The binder covered one face of a helix in a KTSC domain-containing protein from Gammaproteobacteria, a surface where an aspartate and two serines lay among hydrophobic side chains.

Target sequence: MKKILLSLSLLLCSFYAASEMQYVSKVVPKNLHVYNLSGDTFVDLQASGCSNYRYYLSPTHPKYDAIFSLFLSAQLARKTVSIRFDGCNAQTQGKIVGVFLD

Starting minibinder, 92 residues: GDDDDENSISYRALQKAFAKIRKKNEKEKDEKKRREAERKLDTLERAFDIYFALLKDDDDEPRVSRSDVREILKDKLGMSEEELREFGFSPQ

A model of the two together, with the target as the first chain:
Amino acid sequence: MKKILLSLSLLLCSFYAASEMQYVSKVVPKNLHVYNLSGDTFVDLQASGCSNYRYYLSPTHPKYDAIFSLFLSAQLARKTVSIRFDGCNAQTQGKIVGVFLD
Amino acid sequence: GDDDDENSISYRALQKAFAKIRKKNEKEKDEKKRREAERKLDTLERAFDIYFALLKDDDDEPRVSRSDVREILKDKLGMSEEELREFGFSPQ
């Protein structure tokens, strides 16, 4: 009985560990900026997700230019975006995967 | 120097500024630098095209803040103060 209960607990934990992608919904992006010569790019998204409200967009993202354009247009127009992000980096910043205009 | 006021700029005036920047970029002899500058400019033009499209149905003559454009030109294109002045984006 105890061995079966422990096995079931481990199995349930494994199911939760399979969840990877998260969203930040309907937030007006602010402070979009390119930080350094490597092109590391950041934007402030005041919503829950990672503990840092500053989110990271890698200059090596295959769709970096399109994502940057969407963030810039939304910031300028004061329109909301939603994003997908994949984990939090060492600075607790979400790693941006995609962006959606509302 | 433009038809627009000191605090904002129209889409047409912004297109003229980008055309001047593109013409200057075409004179860059280093192909790698020229291609990179052109890619960055294309990204900005796309962003402003989307911005003005978002406002088209709501406004007769939509505009964008000159200070916002100035900061993006500095940040994304690395423009110097001399270049910003040349293209109409001096500080307020």

All structures were computed rather than measured, so every effect on binding is a prediction.

From binder helix 2, Arg39 formed a salt bridge with target Asp65, while Thr43 and Arg46 hydrogen-bonded to target Ser69. Binder Ala47, Phe48, Ile50 and Tyr51 lay along the target from Ser69 to Ala77. From helix 3, Asp68, Ile72 and Lys76 met target Leu76, Leu72 and Phe68, respectively.

## Round 1

Modelling placed Y11Q/Q15K/D58E above the starting design, and it became the template for further mutations. Neither the two positions in binder helix 1 nor position 58 in helix 2 touched the target consistently, before or after, so the contacts left the gain unexplained.

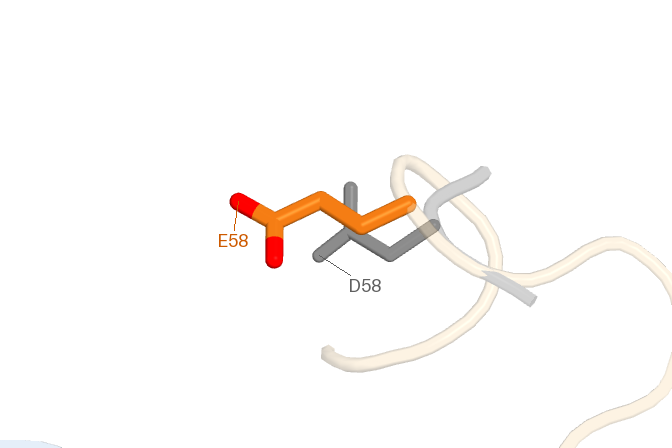
D58E, with the old side chain gray and the new one orange; target residues, blue in close-ups, are too distant to appear here. Dashes in these pictures mark polar contacts in a single prediction; a bond that most other predictions lack is treated as absent in the text.

## Round 2

E36D/I72T made for a better predicted binder and was carried forward. Binder position 36 had no lasting contact in either form. Ile72 had rested against target Leu72 and Leu76, whereas the smaller, more polar threonine only grazed Leu72. That loss of packing offered no evident reason for the improvement.

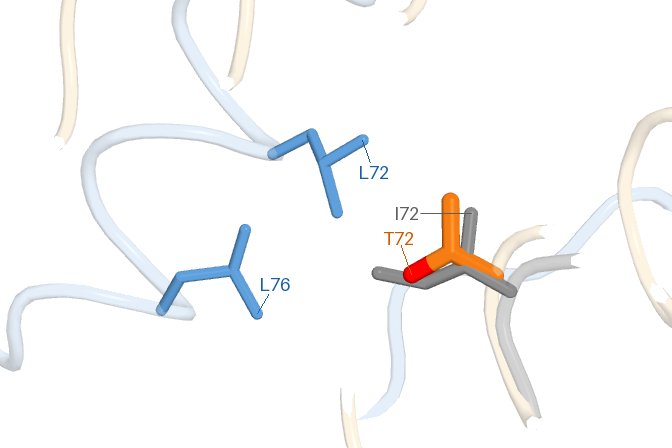
I72T beside target Leu72 and Leu76.

## Round 3

L44E/L55K/E58Y was tried, and predicted binding dropped sharply, with no reliable placement of the binder. In the template, Leu44 brushed target Phe68 and Leu72, Leu55 brushed target Ala77, and Glu58 by now formed a salt bridge with target Lys79. Putting charges beside nonpolar surface and removing the ion pair could each have contributed.

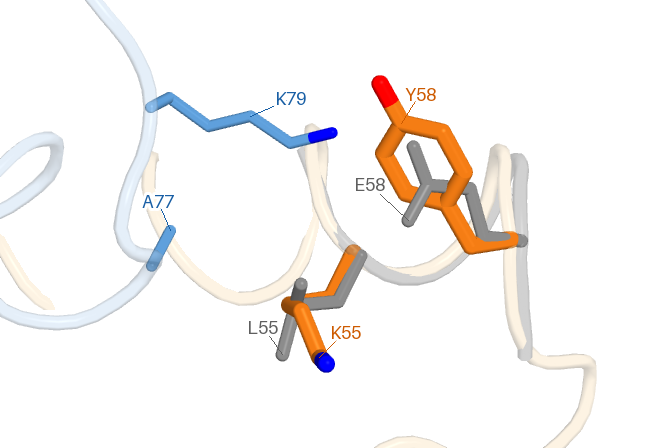
E58Y and L55K laid onto the template's pose, near target Ala77 and Lys79.

## Round 4

L84A tended to leave modelled binding alone and was not kept. Neither leucine nor alanine at this site in binder helix 4 engaged the target steadily, consistent with the neutral result.

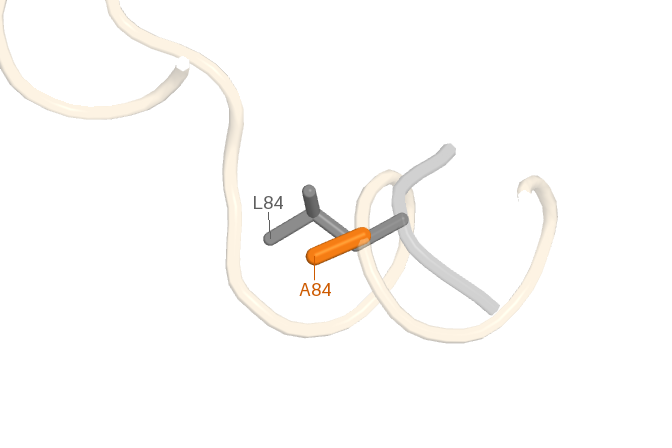
L84A, with no target residue near enough to draw.

## Round 5

Next came L44V/L54Y. Relative to the template, predicted affinity was greatly lowered. Binder Val44 kept a light touch on target Leu72 but lost Phe68. Tyr54 reached target Ala77 and Lys79 as well as the leucine's partner, Leu101. Binder Thr43 shifted its packing from target Asp65 to Ser69, and Ala47 picked up target Ser73, suggesting that helix 2 had settled less favorably.

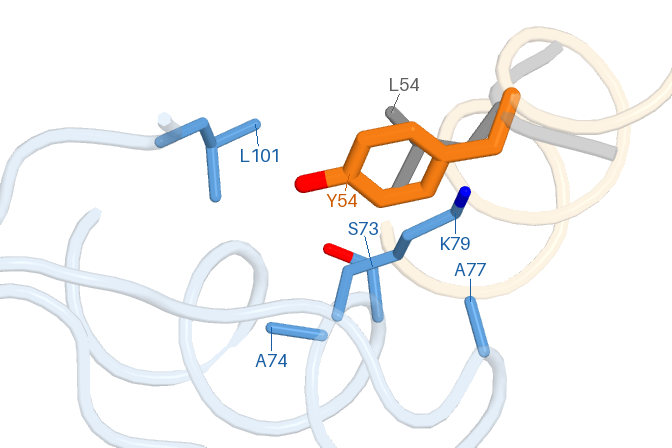
L54Y among target Ser73, Ala74, Ala77, Lys79 and Leu101.

## Round 6

The L55D variant was expected to bind far less tightly than the template. Binder Leu55 had only skimmed target Ala77, and aspartate lost even that. So faint a contact hardly explained the loss; a carboxylate may have been costly beside nonpolar surface, or aspartate may have destabilized helix 2.

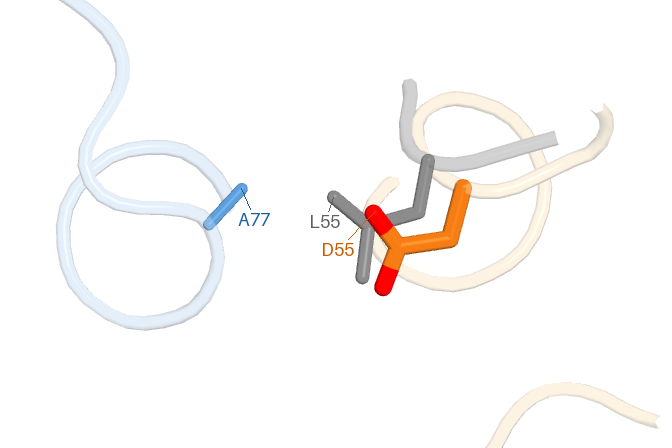
L55D near target Ala77.

## Round 7

Modelling put R46K/E58R far below the template and yielded no dependable pose. Binder Arg46 had lain against target Ser69 and hydrogen-bonded to it, an arrangement that lysine might not reproduce without the flat guanidinium group. E58R replaced the acidic partner of target Lys79 with a like charge. Either change could have been responsible.

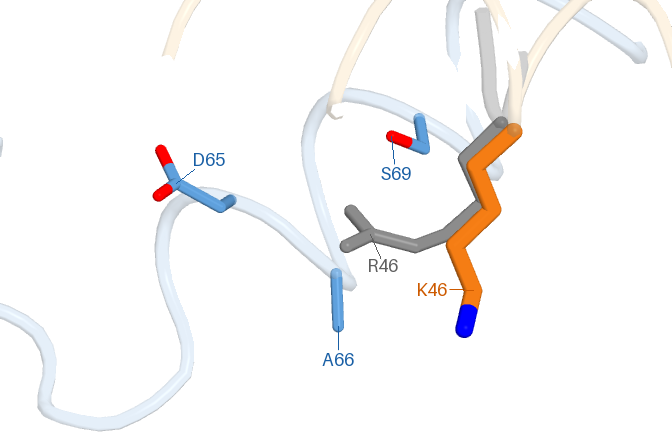
R46K with target Asp65, Ala66 and Ser69.

## Round 8

E58G/D68T made for a much worse binder in the prediction. Binder Thr68 leaned on target Leu76 as aspartate had, but Gly58 gave up the salt bridge to target Lys79, and Thr43 slipped off target Asp65. The missing charge and glycine's flexibility in a helix were plausible causes, although D68T could not be excluded.

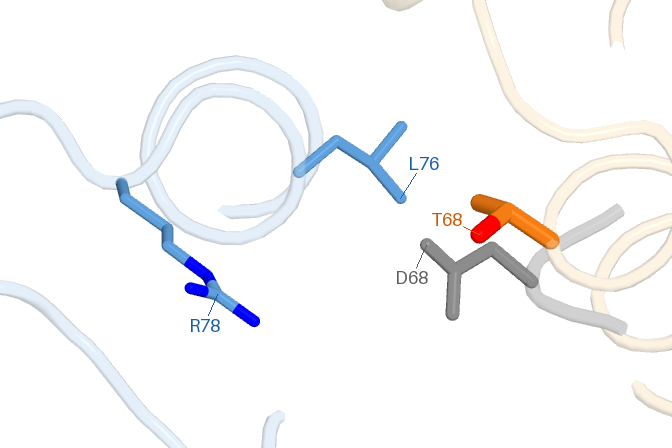
D68T beside target Leu76 and Arg78.

## Round 9

When A47Y/D75L/K76W was tried, computed binding fell steeply and the pose became uncertain. Binder Ala47 had fitted against target Ser69 and Leu72, probably leaving little room for a ring. The other mutations replaced two hydrogen-bonding residues: Asp75, which had bonded to the backbone of target Val34, and Lys76, which had bonded to target Tyr64. Their separate effects were unresolved.

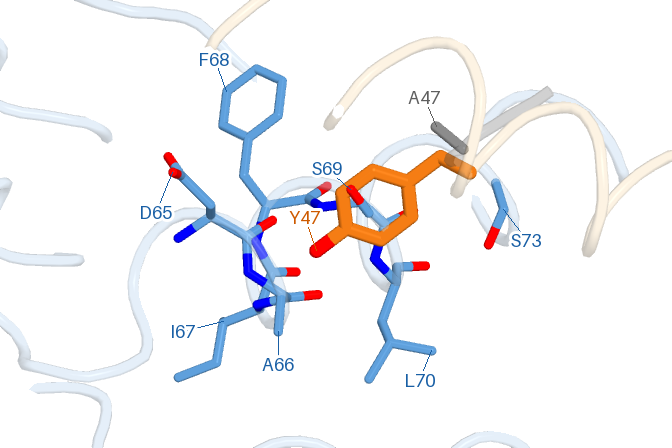
A47Y superimposed on the template's pose, near target residues including Phe68, Ser69 and Ser73.

## Round 10

K76Y improved predicted binding and gave the new template. Binder Lys76 had hydrogen-bonded to target Tyr64 and rested on Phe68. Tyrosine gave up that bond, kept Phe68 and added target Val34. Its ring presumably covered this hydrophobic patch better than a flexible, charged chain.

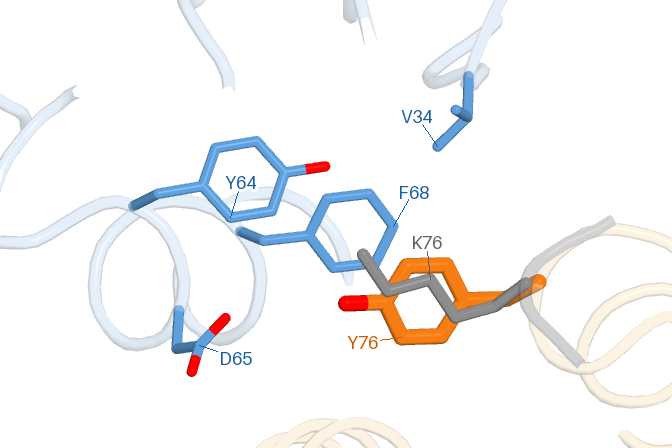
K76Y with target Val34, Tyr64, Asp65 and Phe68.

## Round 11

Next came E6P. Modelled affinity was neither appreciably raised nor lowered, and the template was retained. The position lay in a binder loop, where neither glutamate nor proline held any regular contact with the target.

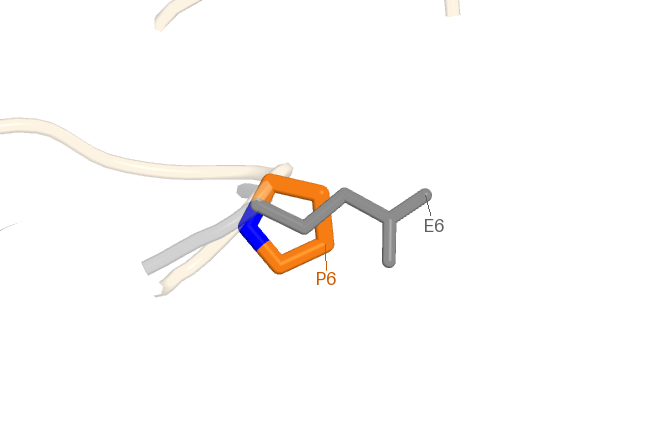
E6P, with no target residue within drawing range.

## Round 12

The Y51F/L54T variant was predicted to bind much less tightly than the template. Binder Phe51 preserved the packing against target Leu76 and Ala77 and added a backbone hydrogen bond to Ser73. Thr54 met target Lys79 instead of Leu101. Losing the leucine pair was a likely cost, though the missing tyrosine hydroxyl might also have mattered.

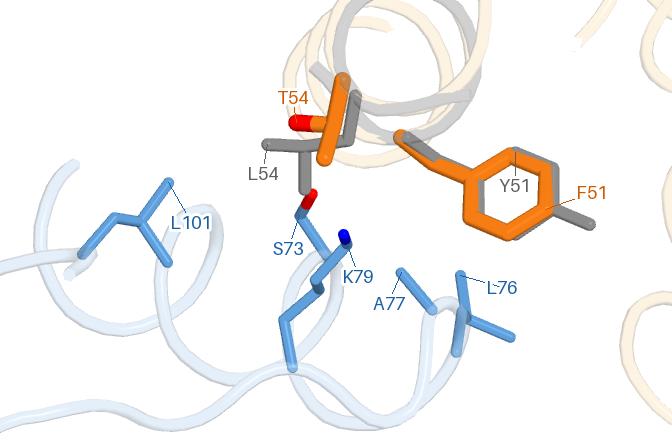
Y51F and L54T facing target Ser73, Leu76, Ala77, Lys79 and Leu101.

## Round 13

Calculation ranked R46A/F48Q/I50L far beneath the template. Binder Ala46 lost the hydrogen bond to target Ser69, Gln48 abandoned target Leu76, and Leu50 lay against target Ser69 and Leu70 instead of Ser73. Extra packing by binder Leu54 and Thr72 apparently could not offset these changes at the center of the interface.

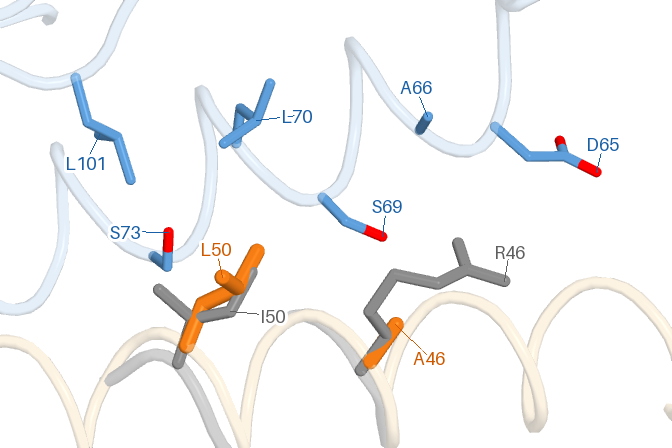
I50L and R46A near target residues including Ser69, Leu70 and Ser73.

## Round 14

R39N/F48M/Y51F made for a far poorer predicted binder. The short, neutral Asn39 lost both packing and the salt bridge with target Asp65. Binder Met48 still met target Leu76, and Phe51 added target Ser73. Elsewhere, binder Asp68 gained an ion pair with target Arg78, and Thr72 settled onto target Leu72. The lost bridge was the most visible cost, but the altered aromatic residues could equally have contributed.

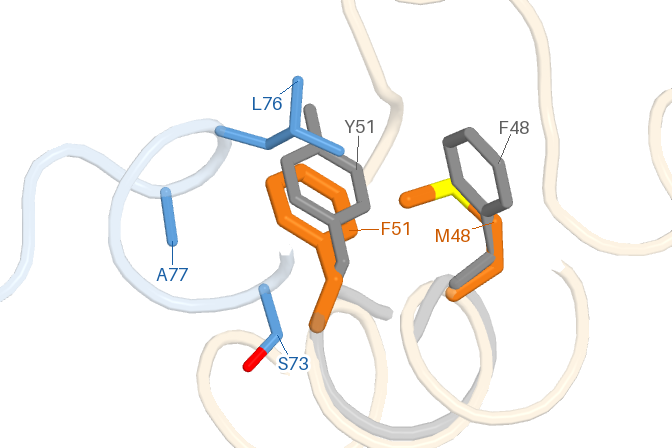
Y51F and F48M against target Ser73, Leu76 and Ala77.

## Round 15

T43Y/L54W was tried, and binding dropped heavily in the model. Binder Tyr43 gained packing with target Ala66 and Ser69 but lost Phe68 and the backbone hydrogen bond to Ser69. Trp54 spread over a broader patch around target Leu101. Although helix 3 gained contacts, binder Arg39, Arg46 and Tyr76 lost packing with target Asp65, Ser69 and Val34, respectively. The two bulky rings may have displaced their neighbors.

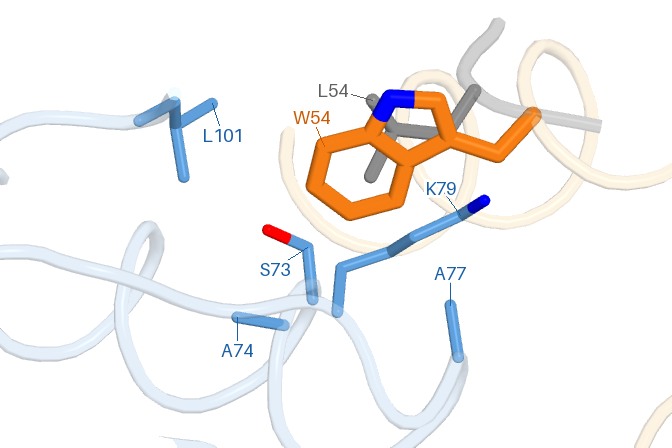
L54W over target Ser73, Ala74, Ala77, Lys79 and Leu101.

## Round 16

R39N/T72W tended to leave predicted binding unchanged and was not adopted. Binder Asn39 again lost target Asp65, while Trp72 nestled against target Leu32, Phe68 and Leu72, where threonine had scarcely reached Leu72. The new hydrophobic packing may have balanced the lost salt bridge, or both effects may have been small.

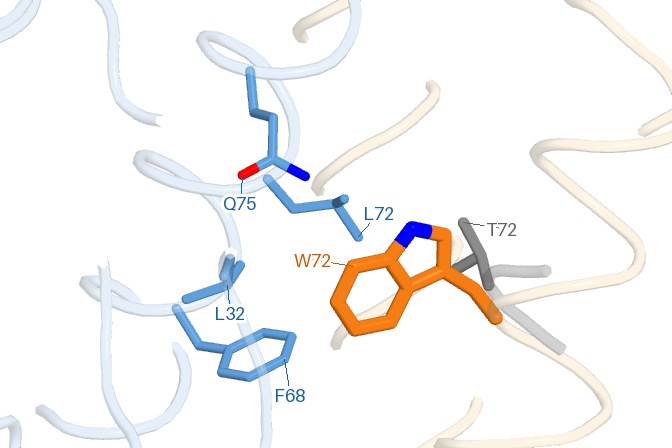
T72W among target Leu32, Phe68, Leu72 and Gln75.

## What the predictions favored

The best design was the template from round 10, which carried Y11Q/Q15K/E36D/D58E/I72T/K76Y and was predicted to bind far better than the start, in a confidently modelled pose.

Final sequence: GDDDDENSISQRALKKAFAKIRKKNEKEKDEKKRRDAERKLDTLERAFDIYFALLKDEDDEPRVSRSDVRETLKDYLGMSEEELREFGFSPQ

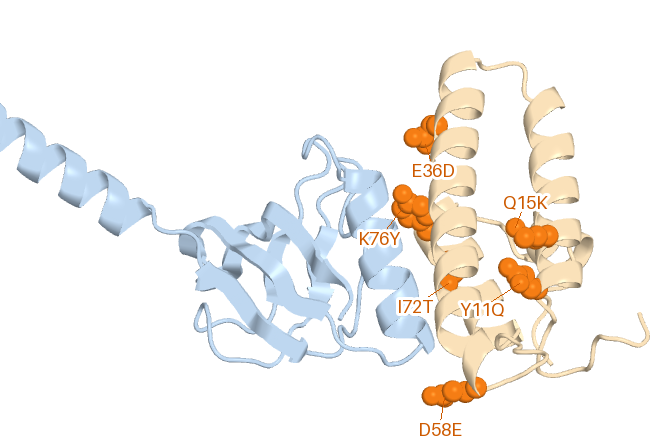
The final complex, with the target pale blue, the binder pale orange and side chains that differ from the start as orange spheres.

The predictions favored a binder whose helix 2 followed the chemistry of the target helix. At the polar end, binder Arg39 paired with target Asp65, while Thr43 and Arg46 hydrogen-bonded to target Ser69. A small Ala47 sat in the middle, followed by hydrophobic Phe48, Ile50 and Tyr51 over target Ser73, Leu76 and Ala77, and Leu54 against target Leu101. Leucine at binder position 44 and an acid at 58, near target Lys79, also appeared worth keeping. These preferences came from combined mutations and remained tentative for any one position.

Single mutations gave firmer guidance: tyrosine was favored over lysine at binder position 76, against target Val34 and Phe68, and leucine over aspartate at 55. Helix 3 also supplied Asp68 against target Leu76. The predictions argued against variants with charges at binder positions 44 or 55, or large rings at 43, 47 or 54, even when a ring touched more of the target.